# A minibinder against SoxZ

The target is the sulfur oxidation protein SoxZ from Campylobacterota.

Target sequence: MAKMKIKAKEKGGVVKVKAMFTSLMADKEESIKKGIKPEYIKYIVAKVNDAVVFEVSTSGFMSENPLVKFKFNGKSGDEITFTTIDNNEKTETGSEKIK

Starting binder sequence: SKQSNEFTVDSKELGLRLLTLRVLQKADAKVVASRYIRPDGEKEPELLETKTLNAKKGSVPFVFIFDIKKPATVTLKADID

Co-folded model of the target and the binder:
Amino acid sequence: MAKMKIKAKEKGGVVKVKAMFTSLMADKEESIKKGIKPEYIKYIVAKVNDAVVFEVSTSGFMSENPLVKFKFNGKSGDEITFTTIDNNEKTETGSEKIK
Amino acid sequence: SKQSNEFTVDSKELGLRLLTLRVLQKADAKVVASRYIRPDGEKEPELLETKTLNAKKGSVPFVFIFDIKKPATVTLKADID
Repeated sequence: MAKMKIKAKEKGGVVKVKAMFTSLMADKEESIKKGIKPEYIKYIVAKVNDAVVFEVSTSGFMSENPLVKFKFNGKSGDEITFTTIDNNEKTETGSEKIK
Repeated sequence: SKQSNEFTVDSKELGLRLLTLRVLQKADAKVVASRYIRPDGEKEPELLETKTLNAKKGSVPFVFIFDIKKPATVTLKADID
């Protein structure tokens, strides 16, 4: 299952970012039936050059397809790295070069 | 140069949802934060709330509560002057 799709493009010193995350959430009823916790993303952070450029958290009800869009001052050629944390404290990381 | 942050998510579950969008600022700035909802089947999102804060440099949280009555897409948006 694809985890993240990241697009980042710079124009005139401003980077536009669009990222889509495929939810790994199991259905609540299915999870209870199997004796496992339902999975959902509760935290998303993006960094460029070790600086946070975007951050969002939820009370744990982020569903299937979170979509993140933001703008920040940056340069093409730098790398943007996203990290997600789910309700089971599992982390996922993905990176993309800013075009 | 202005910053903007936007977070969109669909919600299948009904009831109260709490979302926090943290706005990162390199300097003191005015932040205008808004939340929108678009129930499934509707063409355009509806603006539910706008908050304005004169925020100090650093990480500033904006907390929004949605009462989801039917499956919908919710959007948080922050514009930094």

All structures and changes in binding described here come from computation, not from experiment.

## Target Asn73, Val52 and the loop around Phe61

Trial 1 makes the mutation K26Q in the starting binder, and predicted binding is stronger. Lys26, in a binder loop, has no lasting contact with the target, whereas Gln26 rests against target Asn73 and hydrogen-bonds to its backbone. The neutral amide probably suits this polar site. Elsewhere, binder Arg22 gains a salt bridge to target Glu55, and binder Ser1 loses its hydrogen bond to Asn73. K26Q enters the parent sequence, the best design so far, on which each new trial is built.

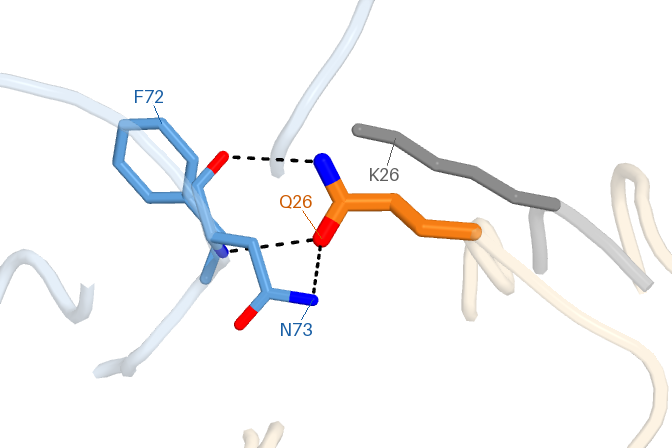
K26Q beside target Phe72 and Asn73, with the old side chain in gray, the new one in orange and target residues in blue. Dashes in these pictures mark polar contacts in a single prediction; the text counts only contacts that most of the models share.

Trial 2 combines V9F and L19S, and predicted affinity decreases. In the binder's first strand, Val9 touches target Met62 and Ser63, but the bulkier Phe9 keeps only Ser63. In the second strand, Leu19 lies against target Thr58, which the small, polar Ser19 hardly reaches. Either loss of packing could be responsible, and neither mutation is kept.

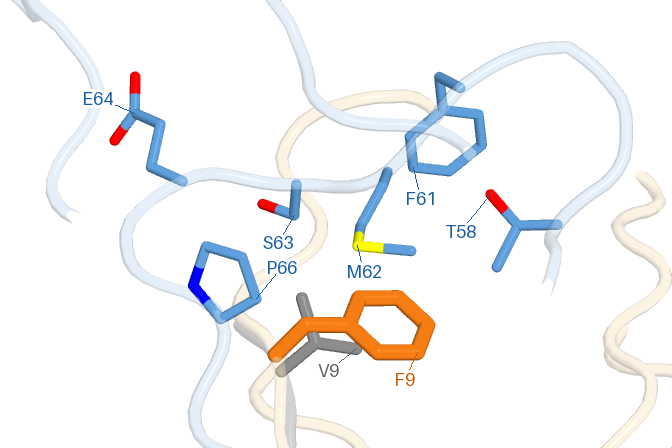
V9F with target Phe61, Met62, Ser63 and Pro66.

With E13N, in trial 3, predicted binding is weaker. Glu13, in a binder loop, touches target Phe61 and forms a salt bridge with target Lys28. The shorter, uncharged Asn13 instead hydrogen-bonds to the backbone of target Gly60, Phe61 and Met62. The binder shifts, and its Thr8 replaces its Glu6 as the backbone partner of target Lys69. The new bonds apparently do not make up for the lost charge pair and altered strand pairing.

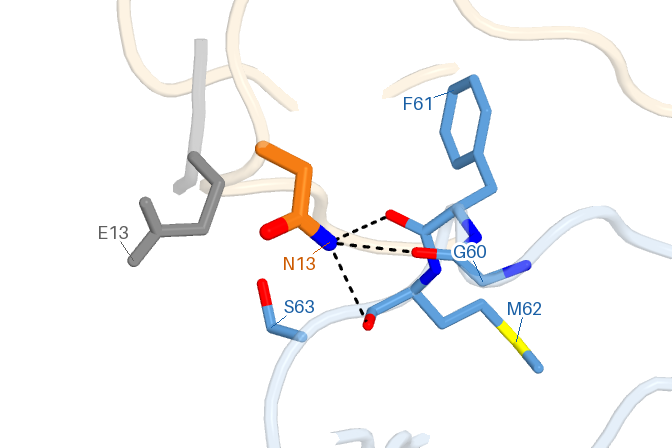
E13N near target Gly60 to Ser63, with the old binder laid onto the new pose.

Trial 4 tests L24N, which increases predicted affinity. Both leucine and asparagine at this second-strand position touch target Val52, and the salt bridge from binder Arg22 to target Glu55 disappears. These contacts do not explain the gain. L24N joins the parent sequence.

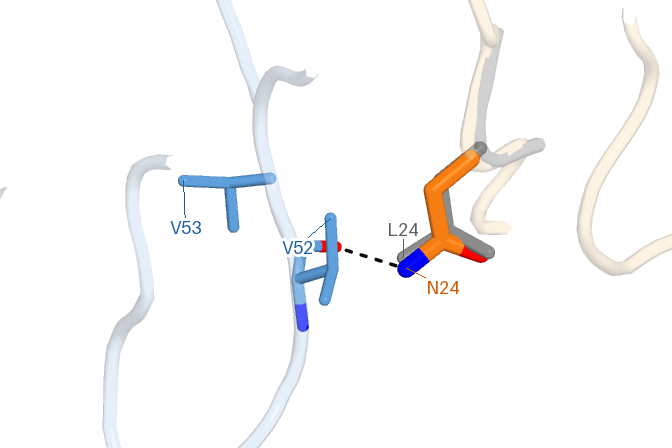
L24N beside target Val52 and Val53.

In trial 5, V9P weakens predicted binding. Binder Val9 contacts target Phe61, Ser63 and Pro66 in this parent, while Pro9 retains only Phe61. Binder Asp10 gains a hydrogen bond to target Ser63, but binder Gln26 loses its bonds to target Asn73. Proline restricts the backbone and generally fits strands poorly, which may add to the cost of the lost packing.

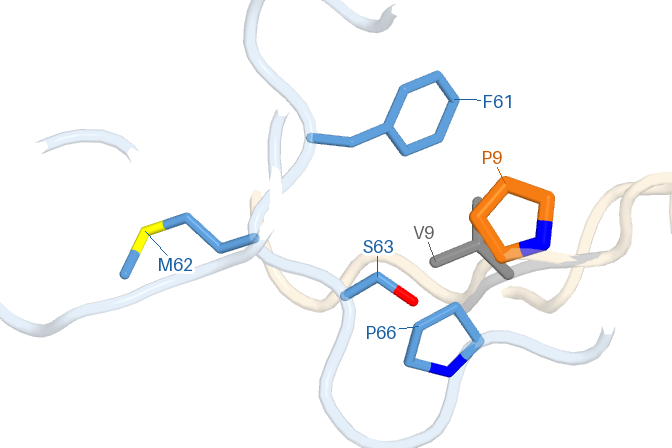
V9P with target Phe61, Met62, Ser63 and Pro66.

Trial 6 introduces Q26L, and predicted affinity decreases. Binder Gln26 hydrogen-bonds to target Asn73, including its backbone. Leucine has no side-chain group that can do so and makes no stable contact with the target. Together with trial 1, this suggests that the amide is what favors glutamine, which stays.

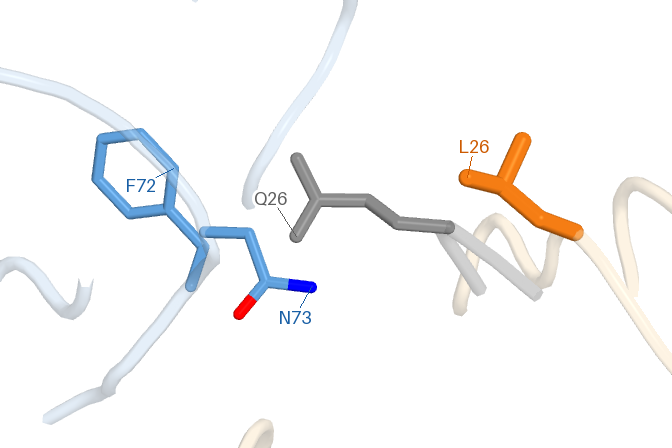
Q26L beside target Phe72 and Asn73.

## The binder's second strand and its neighbors

Trial 7 makes L21K, and predicted binding is much weaker. Binder Leu21 sits against target Phe54 and Val56, a hydrophobic patch where burying a charge would probably be costly. The variant cannot be placed reliably on the target, so its contacts are unknown.

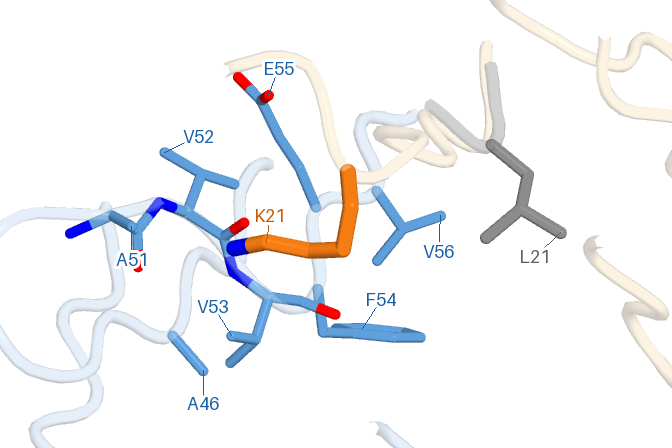
L21K near target Phe54, Glu55 and Val56, with the variant laid onto the earlier design's pose.

In trial 8, L21I decreases predicted affinity sharply. Ile21 only grazes target Glu55 and Val56 and gives up leucine's contact with Phe54, while binder Gln26 lets go of target Asn73. Isoleucine is as hydrophobic as leucine but branches closer to the backbone, so shape seems to matter here as well. The parent sequence keeps Leu21.

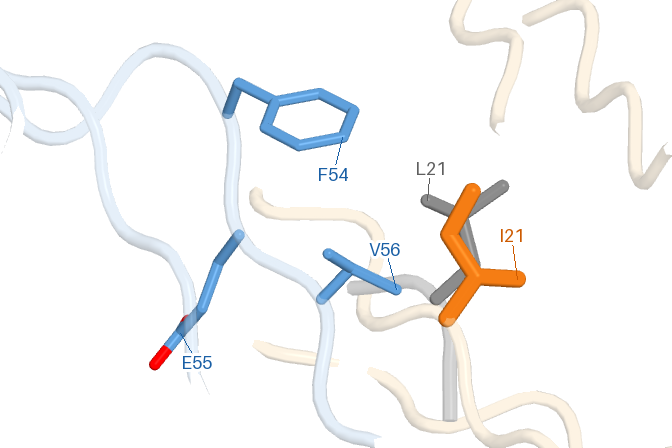
L21I with target Phe54, Glu55 and Val56.

R17Y, in trial 9, gives weaker predicted binding. Binder Arg17 leans on target Phe61, and Tyr17 keeps that contact while adding target Gly60. Farther away, binder Gln26 loses a hydrogen bond to target Asn73. The local contacts offer no clear reason for the decline.

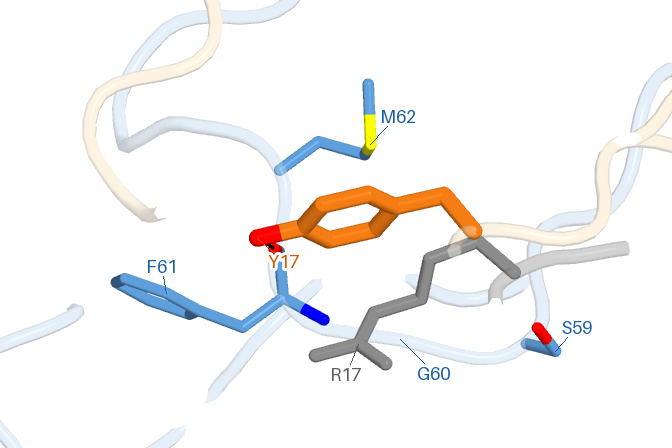
R17Y beside target Ser59 to Met62.

Trial 10 pairs S11V with L18E, and predicted affinity increases. Val11, in the binder's first strand, touches target Phe61 as serine did, but offers the ring a nonpolar surface. Glu18, in the second strand, preserves the backbone pairing with target Ser59. Binder Asp10 also gains backbone pairing with target Glu64 and a hydrogen bond to target Asn65. The benefit cannot be assigned to either mutation alone, and both are carried forward.

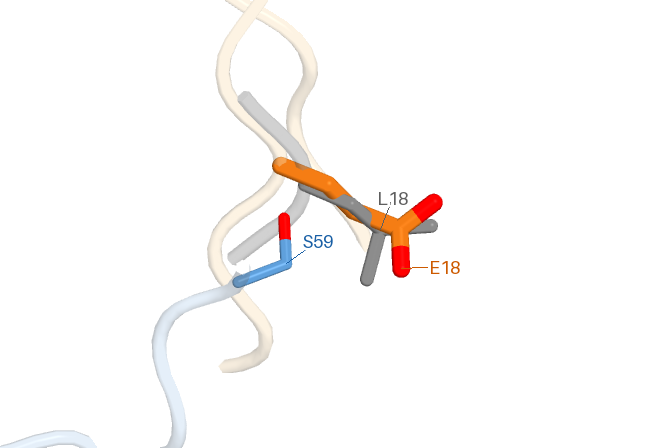
L18E beside target Ser59.

## Around the target loop from Ser59 to Pro66

In trial 11, S1W and V9L together make predicted binding much weaker. At the binder's N terminus, Trp1 hydrogen-bonds to target Asn73 as Ser1 did and adds packing against target Val14. Binder Leu9 keeps valine's contacts with target Ser63 and Pro66 but loses Glu64, and binder Asp10 loses its bonds to target Glu64 and Asn65. A larger residue at position 9 may unsettle this loop, although the two mutations are not separated.

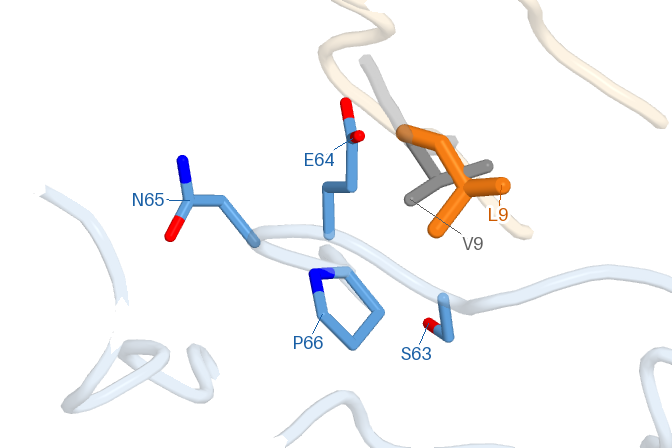
V9L with target Ser63 to Pro66.

Trial 12 applies R17Y to the updated parent sequence, and predicted affinity again decreases. This time Tyr17 touches target Gly60 in place of Phe61, and binder Asp10 loses its hydrogen bond to target Asn65. Arginine is favored in both backgrounds, but loss of the Phe61 contact cannot be the whole reason, since trial 9 retains it.

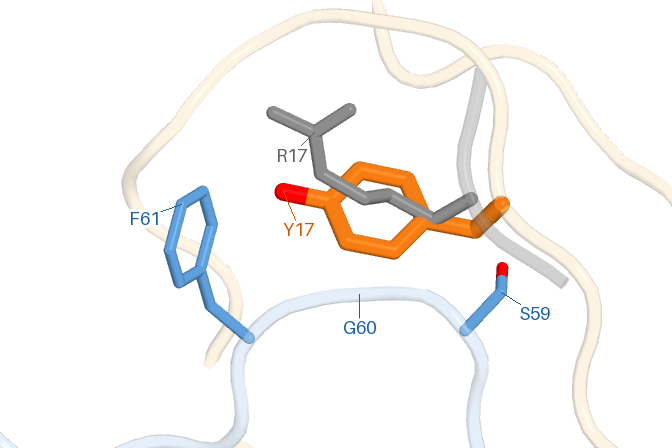
R17Y beside target Ser59, Gly60 and Phe61.

Trial 13 combines E13M and L21W, with a large decrease in predicted affinity. Binder Met13 trades glutamate's salt bridge to target Lys28 for contacts with target Met25, Ala26 and Asp27. Binder Trp21, despite its size, only brushes the target's Phe54 and Val56 patch. The binder shifts and its first strand changes backbone partners, much as in trial 3. Other mutations at each position are unfavorable alone, so either could contribute.

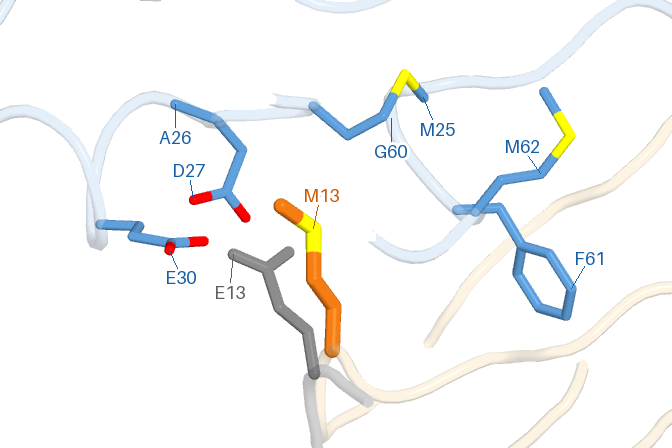
E13M near target Met25, Ala26, Asp27 and Met62, with the old binder laid onto the new pose.

With K12L, in trial 14, predicted binding is stronger. Lys12, in a binder loop, forms a salt bridge with target Glu64. Leu12 gives that up, but lies along target Met62, Ser63 and Glu64 and makes a backbone hydrogen bond with Met62. Close packing and backbone pairing appear to be worth more here than the charge pair. K12L enters the parent sequence.

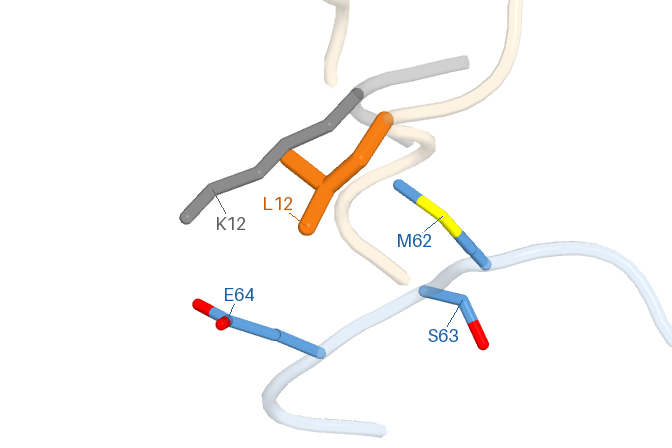
K12L with target Met62, Ser63 and Glu64.

## Both binder strands and the loop between them

Trial 15 makes Q3N and N5M in the first strand, and predicted affinity is essentially unchanged. Binder position 3 only skims target Lys71 and Phe72 with either amide. Met5 keeps asparagine's contact with target Phe54 and adds target Phe70, but binder Gln26 loses its hold on target Asn73. The gain and loss may cancel, and the parent sequence stays as it is.

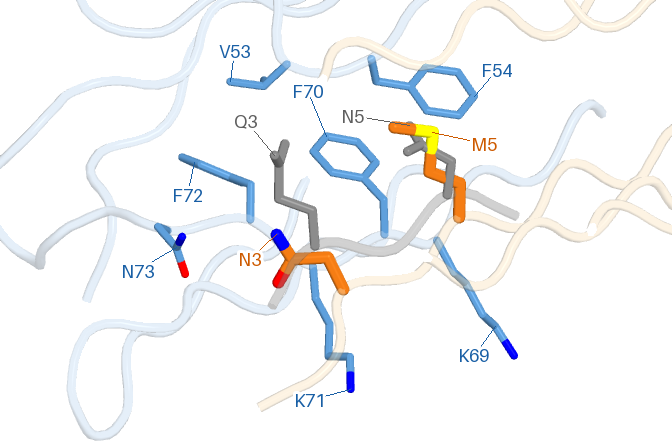
Q3N and N5M with target Phe54 and Lys69 to Asn73.

In trial 16, D10P makes predicted binding much weaker. Binder Asp10 pairs with the backbone of target Glu64 and hydrogen-bonds to target Asn65, whereas Pro10 makes only glancing contact. Binder Leu12 also loses its backbone bond to target Met62. Proline's rigid ring and missing backbone NH probably prevent the pairing along this loop.

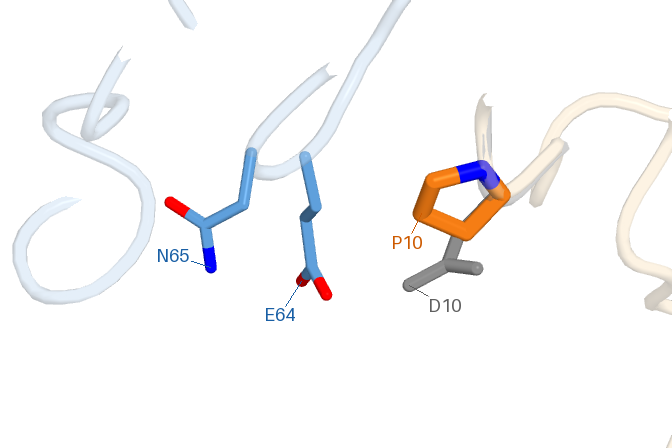
D10P beside target Glu64 and Asn65.

D10K and T20Y, in trial 17, leave predicted binding about the same. Binder Lys10 loses the bond to target Asn65 but keeps the backbone pairing with Glu64, which suggests that the backbone matters more than the charge here. Binder Tyr20 stays paired with target Ser57 and adds packing from Ser57 to Ser59, while binder Leu19 loses target Thr58. The mutations could be offsetting each other, and neither is kept.

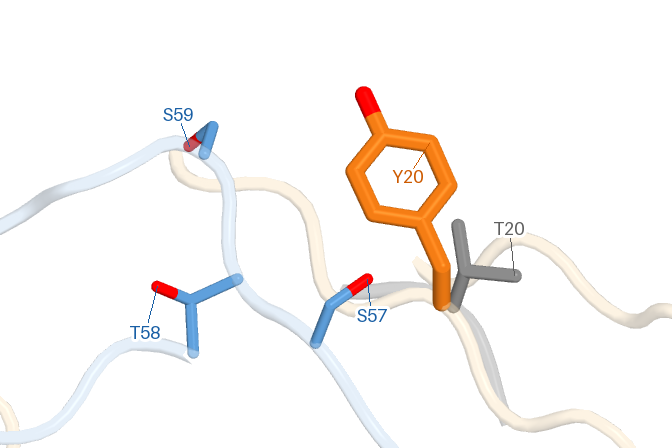
T20Y with target Ser57, Thr58 and Ser59.

Trial 18 tests L19S alone, and predicted affinity decreases steeply. Binder Leu19 spans target Thr58 and Phe61, but Ser19 reaches only Thr58. Binder Phe7 also moves from target Phe54 toward Thr58, and binder Glu13 loses Phe61. Leucine's nonpolar bulk probably fills space that serine cannot, which is consistent with trial 2.

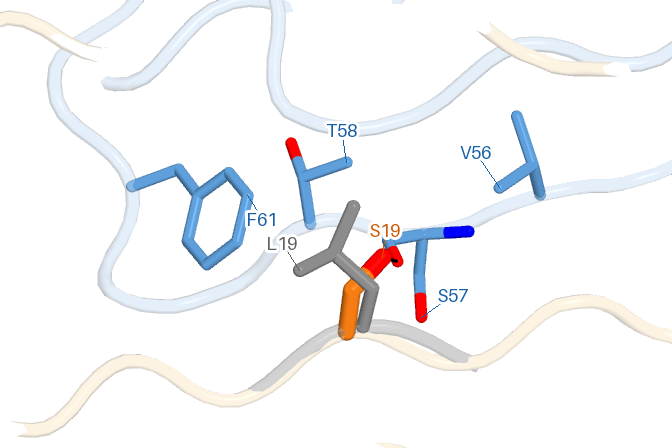
L19S with target Val56, Ser57, Thr58 and Phe61.

Trial 19 makes E13Y, and predicted binding is much weaker. In this parent, binder Glu13 touches target Phe61 and Met62 and hydrogen-bonds to the Met62 backbone. Tyr13 keeps only Phe61, and neighboring binder Leu12 loses both its packing and its backbone bond with Met62. The aromatic ring may disturb how the two loops fit together, and Glu13 stays.

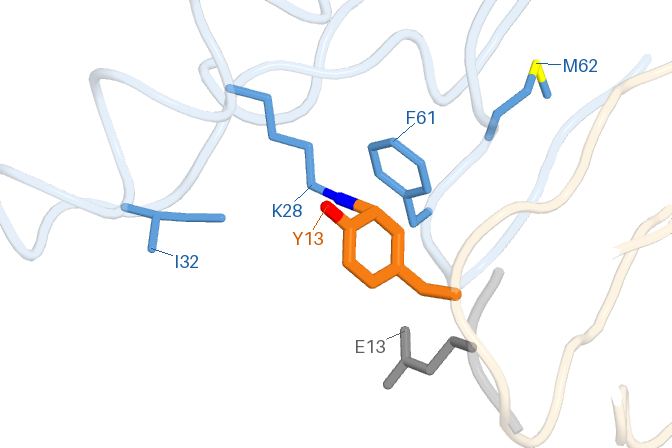
E13Y with target Lys28, Ile32, Phe61 and Met62.

## The whole interface

The best design overall is the parent sequence from trial 14, carrying S11V, K12L, L18E, L24N and K26Q. Its predicted binding is much stronger than that of the starting binder, and its interface is modelled with confidence.

Final binder sequence: SKQSNEFTVDVLELGLRELTLRVNQQADAKVVASRYIRPDGEKEPELLETKTLNAKKGSVPFVFIFDIKKPATVTLKADID

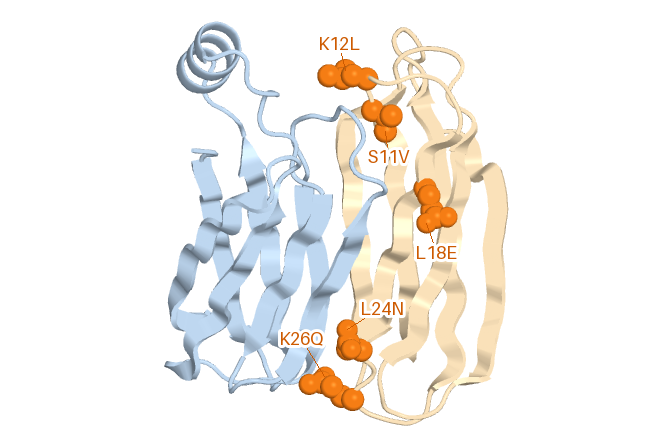
The final complex, with the target in pale blue, the binder in pale orange and side chains that differ from the start as orange spheres.

The predictions favor a binder that pairs its backbone with SoxZ along two strands. Binder Ser4, Glu6 and Thr8 pair with target Lys71, Lys69 and Leu67, and binder Asp10 and Leu12 extend that pairing to target Glu64 and Met62. In the second strand, binder Glu18, Thr20 and Arg22 pair with target Ser59, Ser57 and Glu55.

Along these strands, the predictions favor well-fitted nonpolar side chains. Binder Leu21 covers target Phe54 and Val56, as does binder Phe7, which is never varied. Binder Leu19 meets target Thr58 and Phe61, binder Val9 meets target Pro66, and binder Leu12 lies along target Met62 to Glu64. The favored polar binder residues are Glu13 and Arg17 near target Phe61, Asn24 near target Val52, and Gln26 at target Asn73. Binder Val11 and Glu18 are supported only as a pair.

The predictions argue against proline at binder positions 9 and 10, lysine or isoleucine at 21, serine at 19, tyrosine at 17, leucine at 26, and asparagine or tyrosine at 13. Larger residues at 9 and 21 also appear in designs with weaker predicted binding, though only alongside other mutations.